# Mutating a helical minibinder against a Streptomyces MafI family immunity protein

The surface this binder covered was a mostly helical face of a MafI family immunity protein from Streptomyces. It combined exposed hydrophobic side chains with several acidic ones, and a proline and a histidine lay to one side. The 81-residue minibinder met it mainly with its first and fourth helices.

Target sequence: MNHDREALIASWRRTRAHLDAARAYFAPLPGIDLSTTTEFLDHNELGLTFDCLVHLADDLGLPLDFWQHMDRAAREMRLYSDERHVPHREAADSCLRHLAVASERD

Starting binder: NKKEDKQILLEVMRDLARALRKAGDDEEKQKKGVKKVIKSLTKKQREVLKEYAEKLSGMKNLNEEELADAVVKIMKELRKQ

The two are predicted to dock like this:
């Protein structure tokens, strides 16, 4: 009866956990305001959180682990699917590019 | 300055998300709320939002009505699930 709902809730929890872990990489960085990201997480707006974190991270050279968390969140939310709508495509493509670059440095 | 523009975009997106949360599923209220946010923006905030919406929609030179429509569509999609 509740298997589909439980699976959805579990997917949200994994997604949220990855986005929370990714957000923590900003803590030592000066001048980064996480209040908007935190508000989106508090309202379970995980897609907005993902896009927000990619935008914040774009120029920062964050480590592989950050982009691995972002990649896991994108996979849970199916942001790499060809069926995904245009708004996520830019952030998802950016995430893949950054993941690839960070993996090469590893 | 790209760093300043990123922060501006996030603040604008926060305000847009708040308007859409308040509107719920009422499409007329969604557009009205988004228009109200857009009207309240400074010139710089509007420029940043317009550039973002044009990039994501693939359109150029959105007028104010088209900008509101694009923003509603973009934000609703980003807020799914």

All structures and binding outcomes here came from computational prediction, and none was measured. Each mutant was built on the best design so far and compared with it.

## The first helix and its neighbors

The first mutant combined E11K and K80R. Binder Glu11, in the first helix, sat near the like charge of target Asp33, while Lys80 in the binder's tail had no consistent partner. This mutant was predicted to bind about as well as the starting design, which was kept. Lys11 only grazed target Thr36, and Arg80 found no partner either. Relieving the apparent repulsion did not seem to be worth much here.

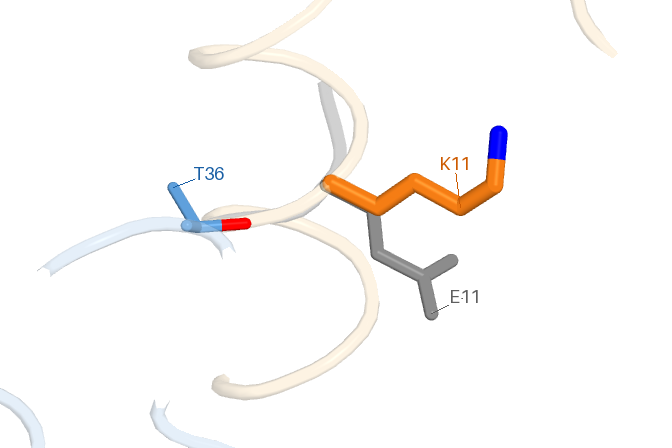
E11K beside target Thr36, with the old side chain in gray, the new one in orange and target residues in blue. The close-ups each come from a single predicted structure, whose polar contacts are dashed; the discussion ignores those that don't recur across predictions.

Next came K6F with L78W. Binder Lys6 had formed a salt bridge with target Asp59. Leu78, in the binder's fourth helix, had packed against target Leu48, Pro87 and His88 and shared a backbone hydrogen bond with Leu48. In silico, affinity declined, and the pair was dropped. Phe6 lay against target Asp51 and His55, and Trp78 kept the old packing partners but lost the hydrogen bond. The whole binder shifted, and its Ala17 left target Phe40, suggesting that the added bulk did not fit the original pose.

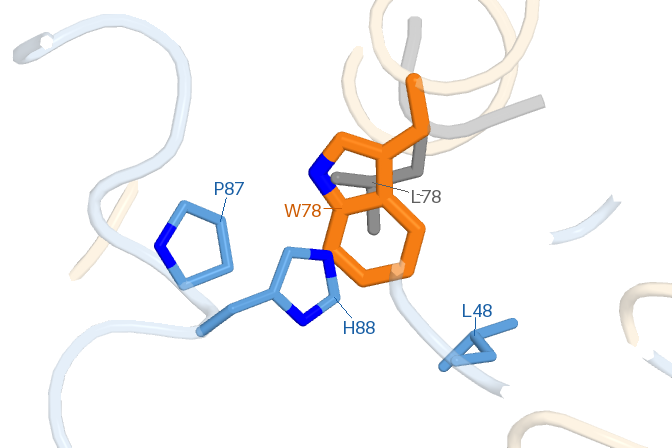
L78W among target Leu48, Pro87 and His88, with the old binder overlaid on the new pose.

E11R and M13L both lay in the first helix, where Glu11 still sat near target Asp33 and Met13 brushed target Phe40 and Leu48. The predicted change in binding was an increase, and this became the best design so far. Arg11 grazed target Thr36, while Leu13 lightly touched target Phe40 and Cys52. Leucine may have suited that hydrophobic patch better than flexible methionine, and the like-charge pairing was gone. These faint contacts explained little, however, and neither mutation was tested alone.

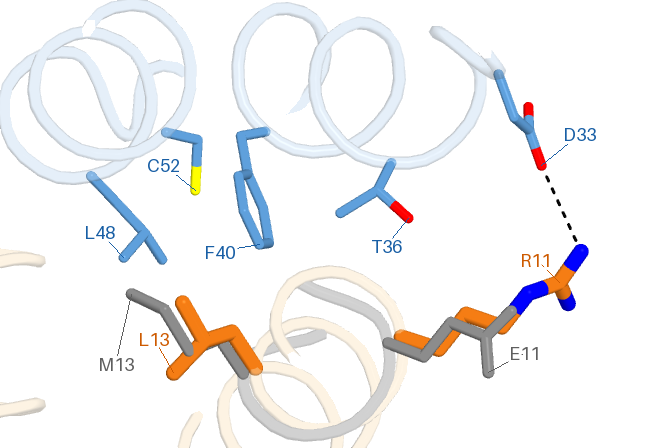
M13L and E11R near target Asp33, Thr36, Phe40, Leu48 and Cys52.

R11G and R18A replaced two binder arginines, the first barely reaching target Thr36 and the second bridging to target Glu39. Carrying them, the binder was expected to attach less firmly, so both arginines stayed. Gly11 had no regular contact, and Ala18 hardly reached Glu39. The lost salt bridge was a plausible cause, although glycine could also have destabilized the helix.

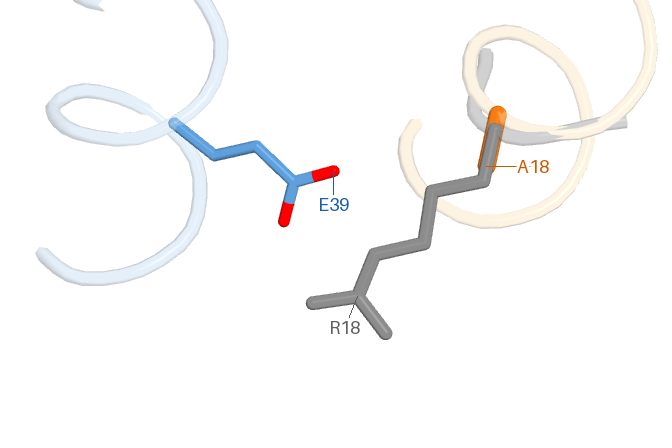
R18A opposite target Glu39.

## The fourth helix and the target's Leu48 patch

I74M and M75E changed adjacent residues of the fourth helix. Binder Ile74 lightly touched target Pro87, and Met75 rested on target Leu48. The prediction marked this mutant as strongly affinity-lowering, and it was discarded. Met74 packed against Pro87, but Glu75 made only slight contact with Leu48. Putting a carboxylate beside that leucine probably cost more than any extra packing returned.

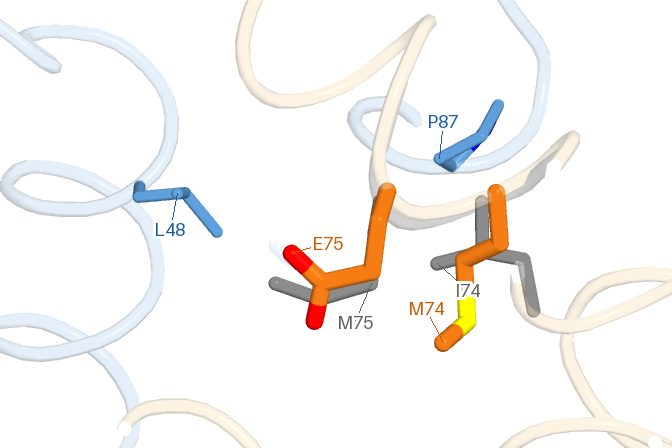
M75E and I74M beside target Leu48 and Pro87.

Another mutant paired R11Q with R79F. Binder Arg11 had its glancing contact with target Thr36, and Arg79 formed a salt bridge with target Glu45. Predicted binding was much lower, and neither mutation was kept. Gln11 had no stable partner, and Phe79 lay against Glu45 with no charge to offer it. The pose shifted, taking binder Leu10 off target Thr36 and Leu56. A rigid ring may have fitted poorly next to the acid, though the effect of Gln11 could not be separated out.

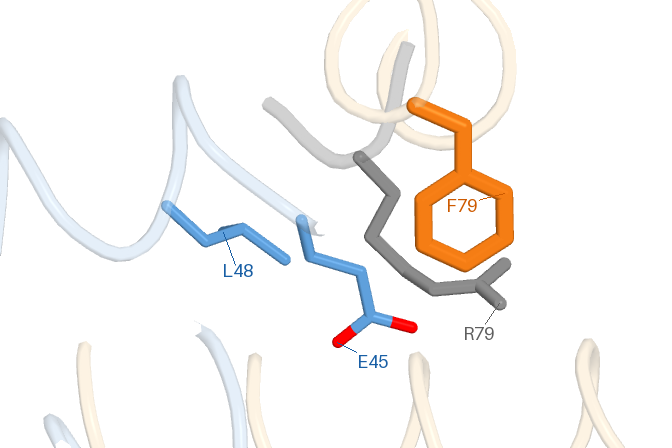
R79F near target Glu45 and Leu48.

K55P came with L78F. Binder Lys55, in the third helix, leaned on target Glu90, and Leu78 occupied its site among target Leu48, Pro87 and His88. The mutant was predicted to bind far less avidly than the best design so far and was set aside. Pro55 lost touch with the target. Phe78 spread onto target Gly47 and Asp51 but gave up the backbone hydrogen bond to Leu48. Either a helix-disrupting proline or an oversized ring could have been responsible.

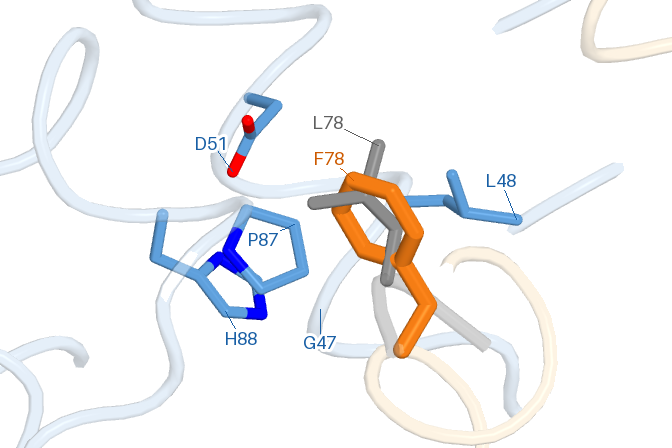
L78F, from the mutant with K55P, among target Gly47, Leu48, Asp51, Pro87 and His88.

L78F was then combined with K6Q. Binder Leu78 started from the same site, while Lys6 packed against target His55, hydrogen-bonded to its backbone and bridged to target Asp59. Computed affinity fell sharply, so this pair was dropped too. Gln6 barely reached His55, and Phe78 again gained neighbors while losing the hydrogen bond. All the mutants with an aromatic residue at binder position 78 had fared worse, which suggested a leucine-sized site, although each carried a second mutation.

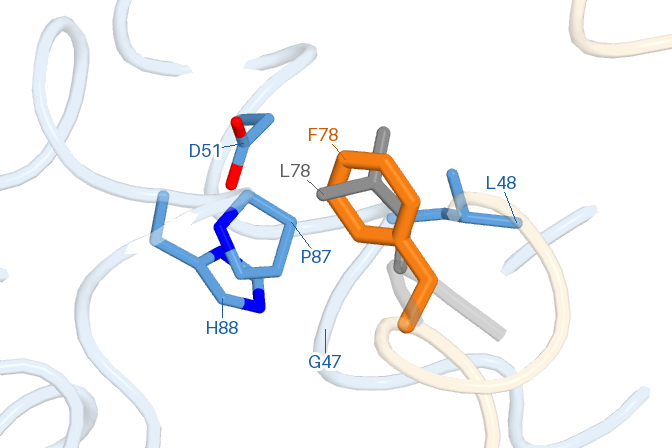
L78F, from the mutant with K6Q, among target Gly47, Leu48, Asp51, Pro87 and His88.

## The binder's tail and the edges of the interface

K80A and Q81N altered the binder's C-terminal residues. Lys80 skimmed target Gly47, while Gln81 packed against target Trp12 and Asn44 and hydrogen-bonded to Asn44, including its backbone. The modelled change in binding was an increase, and both mutations were carried forward. Ala80 made no lasting contact. Asn81 packed against target Trp12 and Leu46 and hydrogen-bonded to the backbones of Asn44 and Leu46. The shorter amide may have matched this stretch of backbone better, though removing the lysine could also have helped.

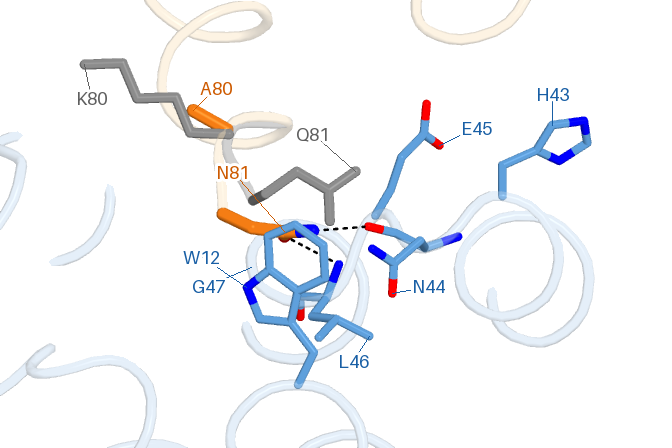
Q81N and K80A beside target Trp12 and the stretch from His43 to Gly47.

K3Y and L56W followed. Binder Lys3 had no dependable contact, and binder Leu56, in the third helix, rested on target Pro87. With these mutations the binder was expected to attach much less firmly, and they were left behind. Tyr3 grazed target Gly31 and Ile32, while Trp56 covered target Val86, Pro87, Arg89 and Glu90. Meanwhile binder Ala17 came off target Phe40, and Asn81 lost its hydrogen bond to target Leu46. The large rings may have gained local contact at the expense of the fit elsewhere.

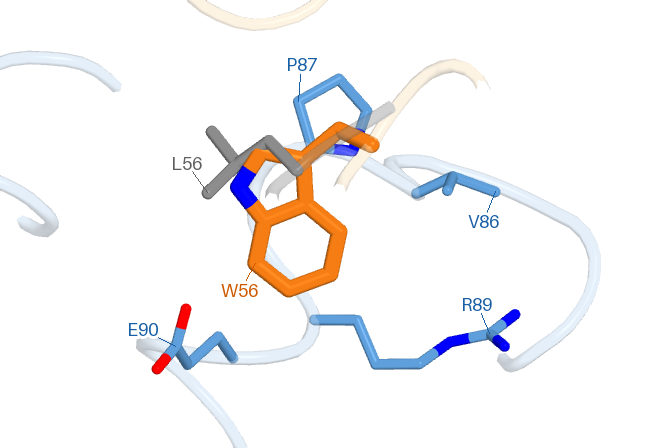
L56W against target Val86, Pro87, Arg89 and Glu90.

E4K and R79M changed binder Glu4, which had no regular partner, and Arg79, which packed against and bridged to target Glu45. The prediction classed the mutant as affinity-preserving, and the best design so far stood. Lys4 stayed free, and Met79 still packed against Glu45. The salt bridge therefore looked dispensable, provided a long, flexible side chain took its place.

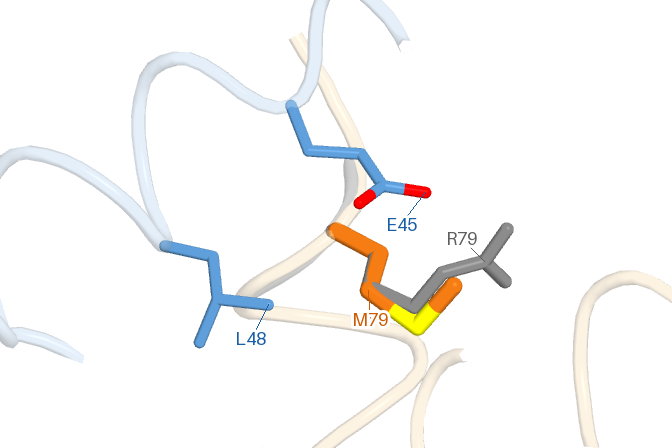
R79M near target Glu45 and Leu48.

N1S and E28K affected the binder's N-terminus and second helix, where neither original residue engaged the target. Predicted binding held steady, and the mutations were not adopted. Ser1 and Lys28 also stayed clear of the target, which probably explained why even a charge reversal made no evident difference.

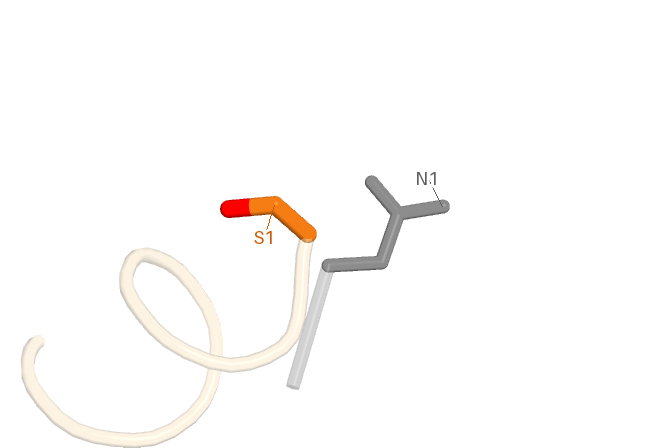
N1S, with no target residue close enough to be drawn.

A68V and E77L both lay in the fourth helix. Binder Ala68 had no contact to speak of, and Glu77 packed against target Pro87. This mutant was judged likely to bind about as well as the best design so far, which remained in place. Val68 stayed out of the interface, and Leu77 took over the Pro87 contact. That contact apparently needed only some side-chain carbon, which either residue could supply.

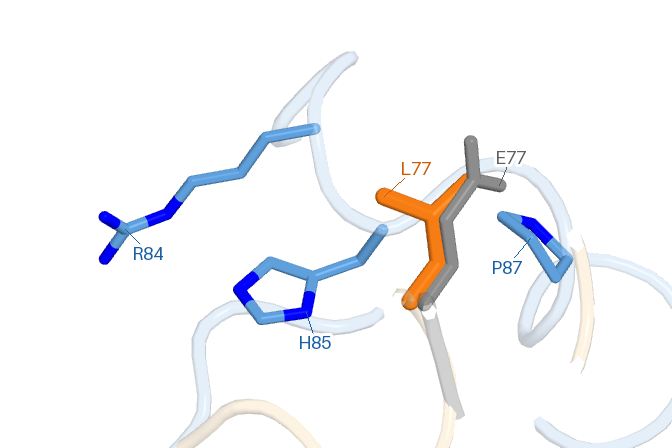
E77L near target Arg84, His85 and Pro87.

Q7K was paired with N81W. Binder Gln7 brushed target Gly31, Ile32, Asp33 and Leu56, while Asn81 lay against target Trp12 and Leu46 and bonded to the nearby backbone. In silico, affinity was on par with the best design so far, and neither mutation was kept. Lys7 barely met target His55. Trp81 made a hydrogen bond from its backbone to target Trp12 and packed against target Gly47, Met77, Leu79, His85 and His88. Broad packing may have compensated for the asparagine's lost hydrogen bonds.

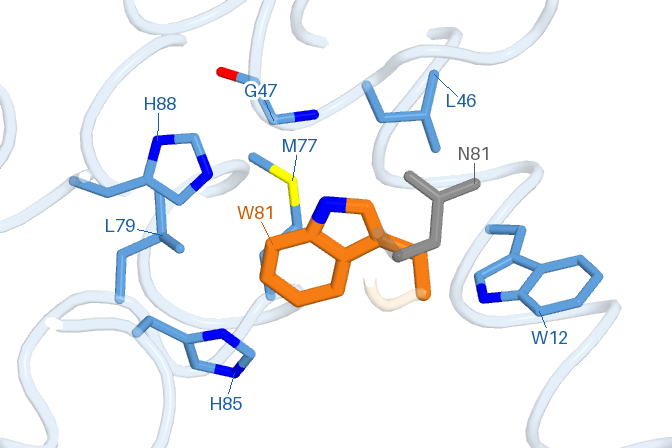
N81W among target Trp12, Leu46, Gly47, Met77, Leu79, His85 and His88.

R79E and N81V replaced binder Arg79, the partner of target Glu45, and Asn81, which bonded to the backbones of target Asn44 and Leu46. The predicted change in binding was a large decrease, and the mutant was discarded. Glu79 packed against target Leu48 but sat close to the like charge of Glu45. Val81 moved onto target Gly47, Met77, His85 and His88, losing the amide's hydrogen bonds. Repulsion was a likely contributor, and valine may have been too small to compensate as tryptophan seemed to.

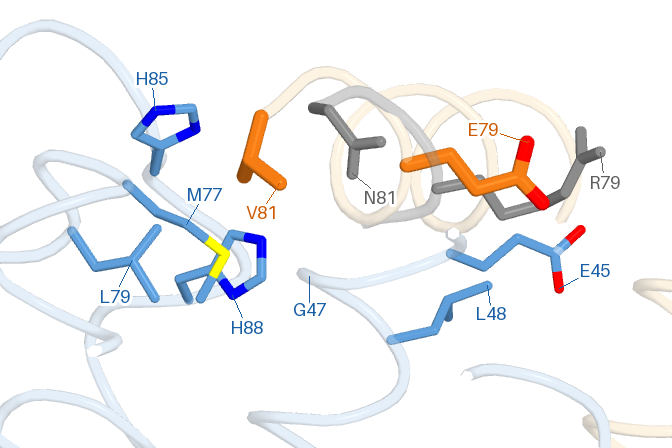
N81V and R79E near target Glu45, Gly47, Leu48, Met77, His85 and His88.

## The third helix and the tail

V48I and L56M were both in the binder's third helix, where Val48 had no stable target contact and Leu56 rested on target Pro87. Carrying them, the binder was predicted to attach more firmly, and it became the best design so far. Ile48 remained off the interface, and Met56 kept the Pro87 contact. Farther away, binder Lys3 settled against target His55 and took over the Asp59 salt bridge from Lys6, while Leu10 left target Thr36 and Leu56. The local contacts did not explain the gain, which may have come from subtle repacking within the binder.

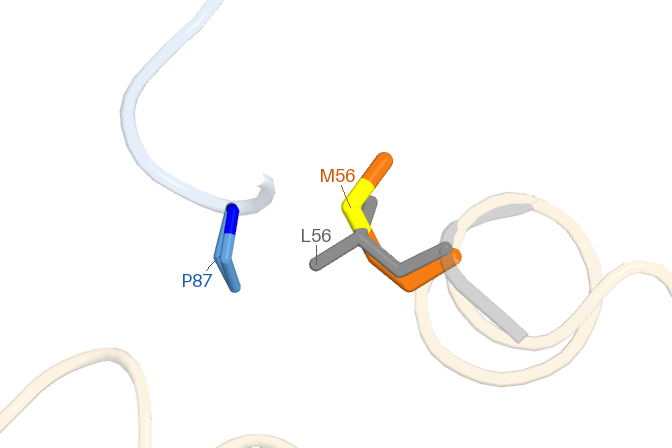
L56M beside target Pro87, with the old binder overlaid on the new pose.

A80K and N81Q restored the original tail. Binder Ala80 had been grazing target His85, and Asn81 packed against target Trp12 and Leu46 and bonded to the backbone of Asn44. The prediction marked this reversal as strongly affinity-lowering, and it was not kept. Lys80 found no partner. Gln81 retained the Trp12 and Asn44 contacts but lost Leu46, and binder Leu13 came off target Leu48. This supported the value of Ala80 and Asn81 as a pair, without showing which mattered more.

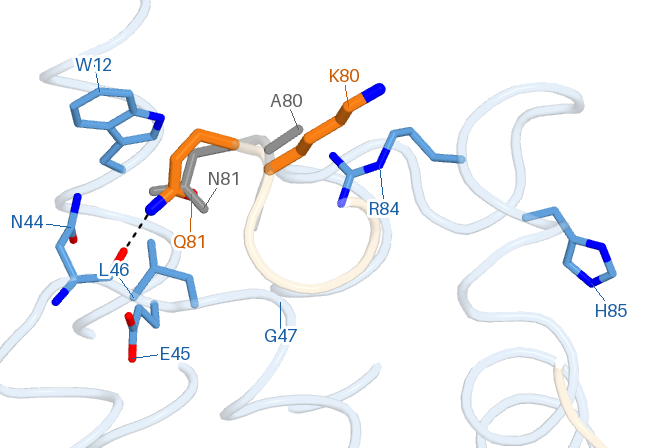
N81Q and A80K near target Trp12, Asn44, Leu46 and His85.

## What this target wants from a binder

The best design overall carried E11R, M13L, V48I, L56M, K80A and Q81N. It was predicted to bind far better than the starting design, with a confidently modelled interface.

Final binder: NKKEDKQILLRVLRDLARALRKAGDDEEKQKKGVKKVIKSLTKKQREILKEYAEKMSGMKNLNEEELADAVVKIMKELRAN

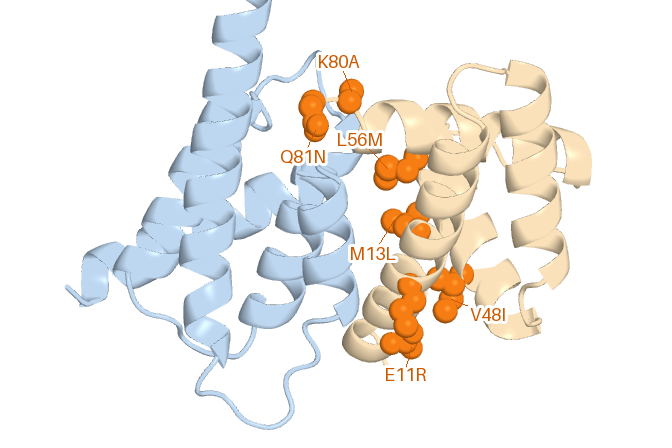
The final complex, with the target in pale blue, the binder in pale orange and side chains that differ from the start as orange spheres.

The predictions favored medium-sized, nonaromatic hydrophobic residues at the center. Binder Leu10 covered target Cys52 and His55, Leu13 met target Leu48, and Met56 rested on target Pro87. Binder Leu78 sat among target Leu48, Pro87 and His88, with its backbone hydrogen bond now going to His88.

Around that center, the favored design set basic side chains against the target's acids: Lys3 with Asp59, Arg18 with Glu39, Arg21 with Glu39 and Glu45, Lys55 with Glu90, and Arg79 with Glu45. Binder Arg14 also lay across target Thr36, Glu39 and Phe40. Methionine was tolerated at binder position 79, so not every bridge appeared essential. In the tail, the predictions preferred alanine followed by asparagine, whose short amide reached the target backbone beside Trp12, with tryptophan a workable alternative at position 81.

The changes to avoid, with the caution that all were tested in pairs, were aromatic rings at binder positions 56, 78 and 79, acids at 75 or 79, glycine or proline within the helices, and the loss of Arg18. Larger side chains often touched more of this target without improving predicted binding.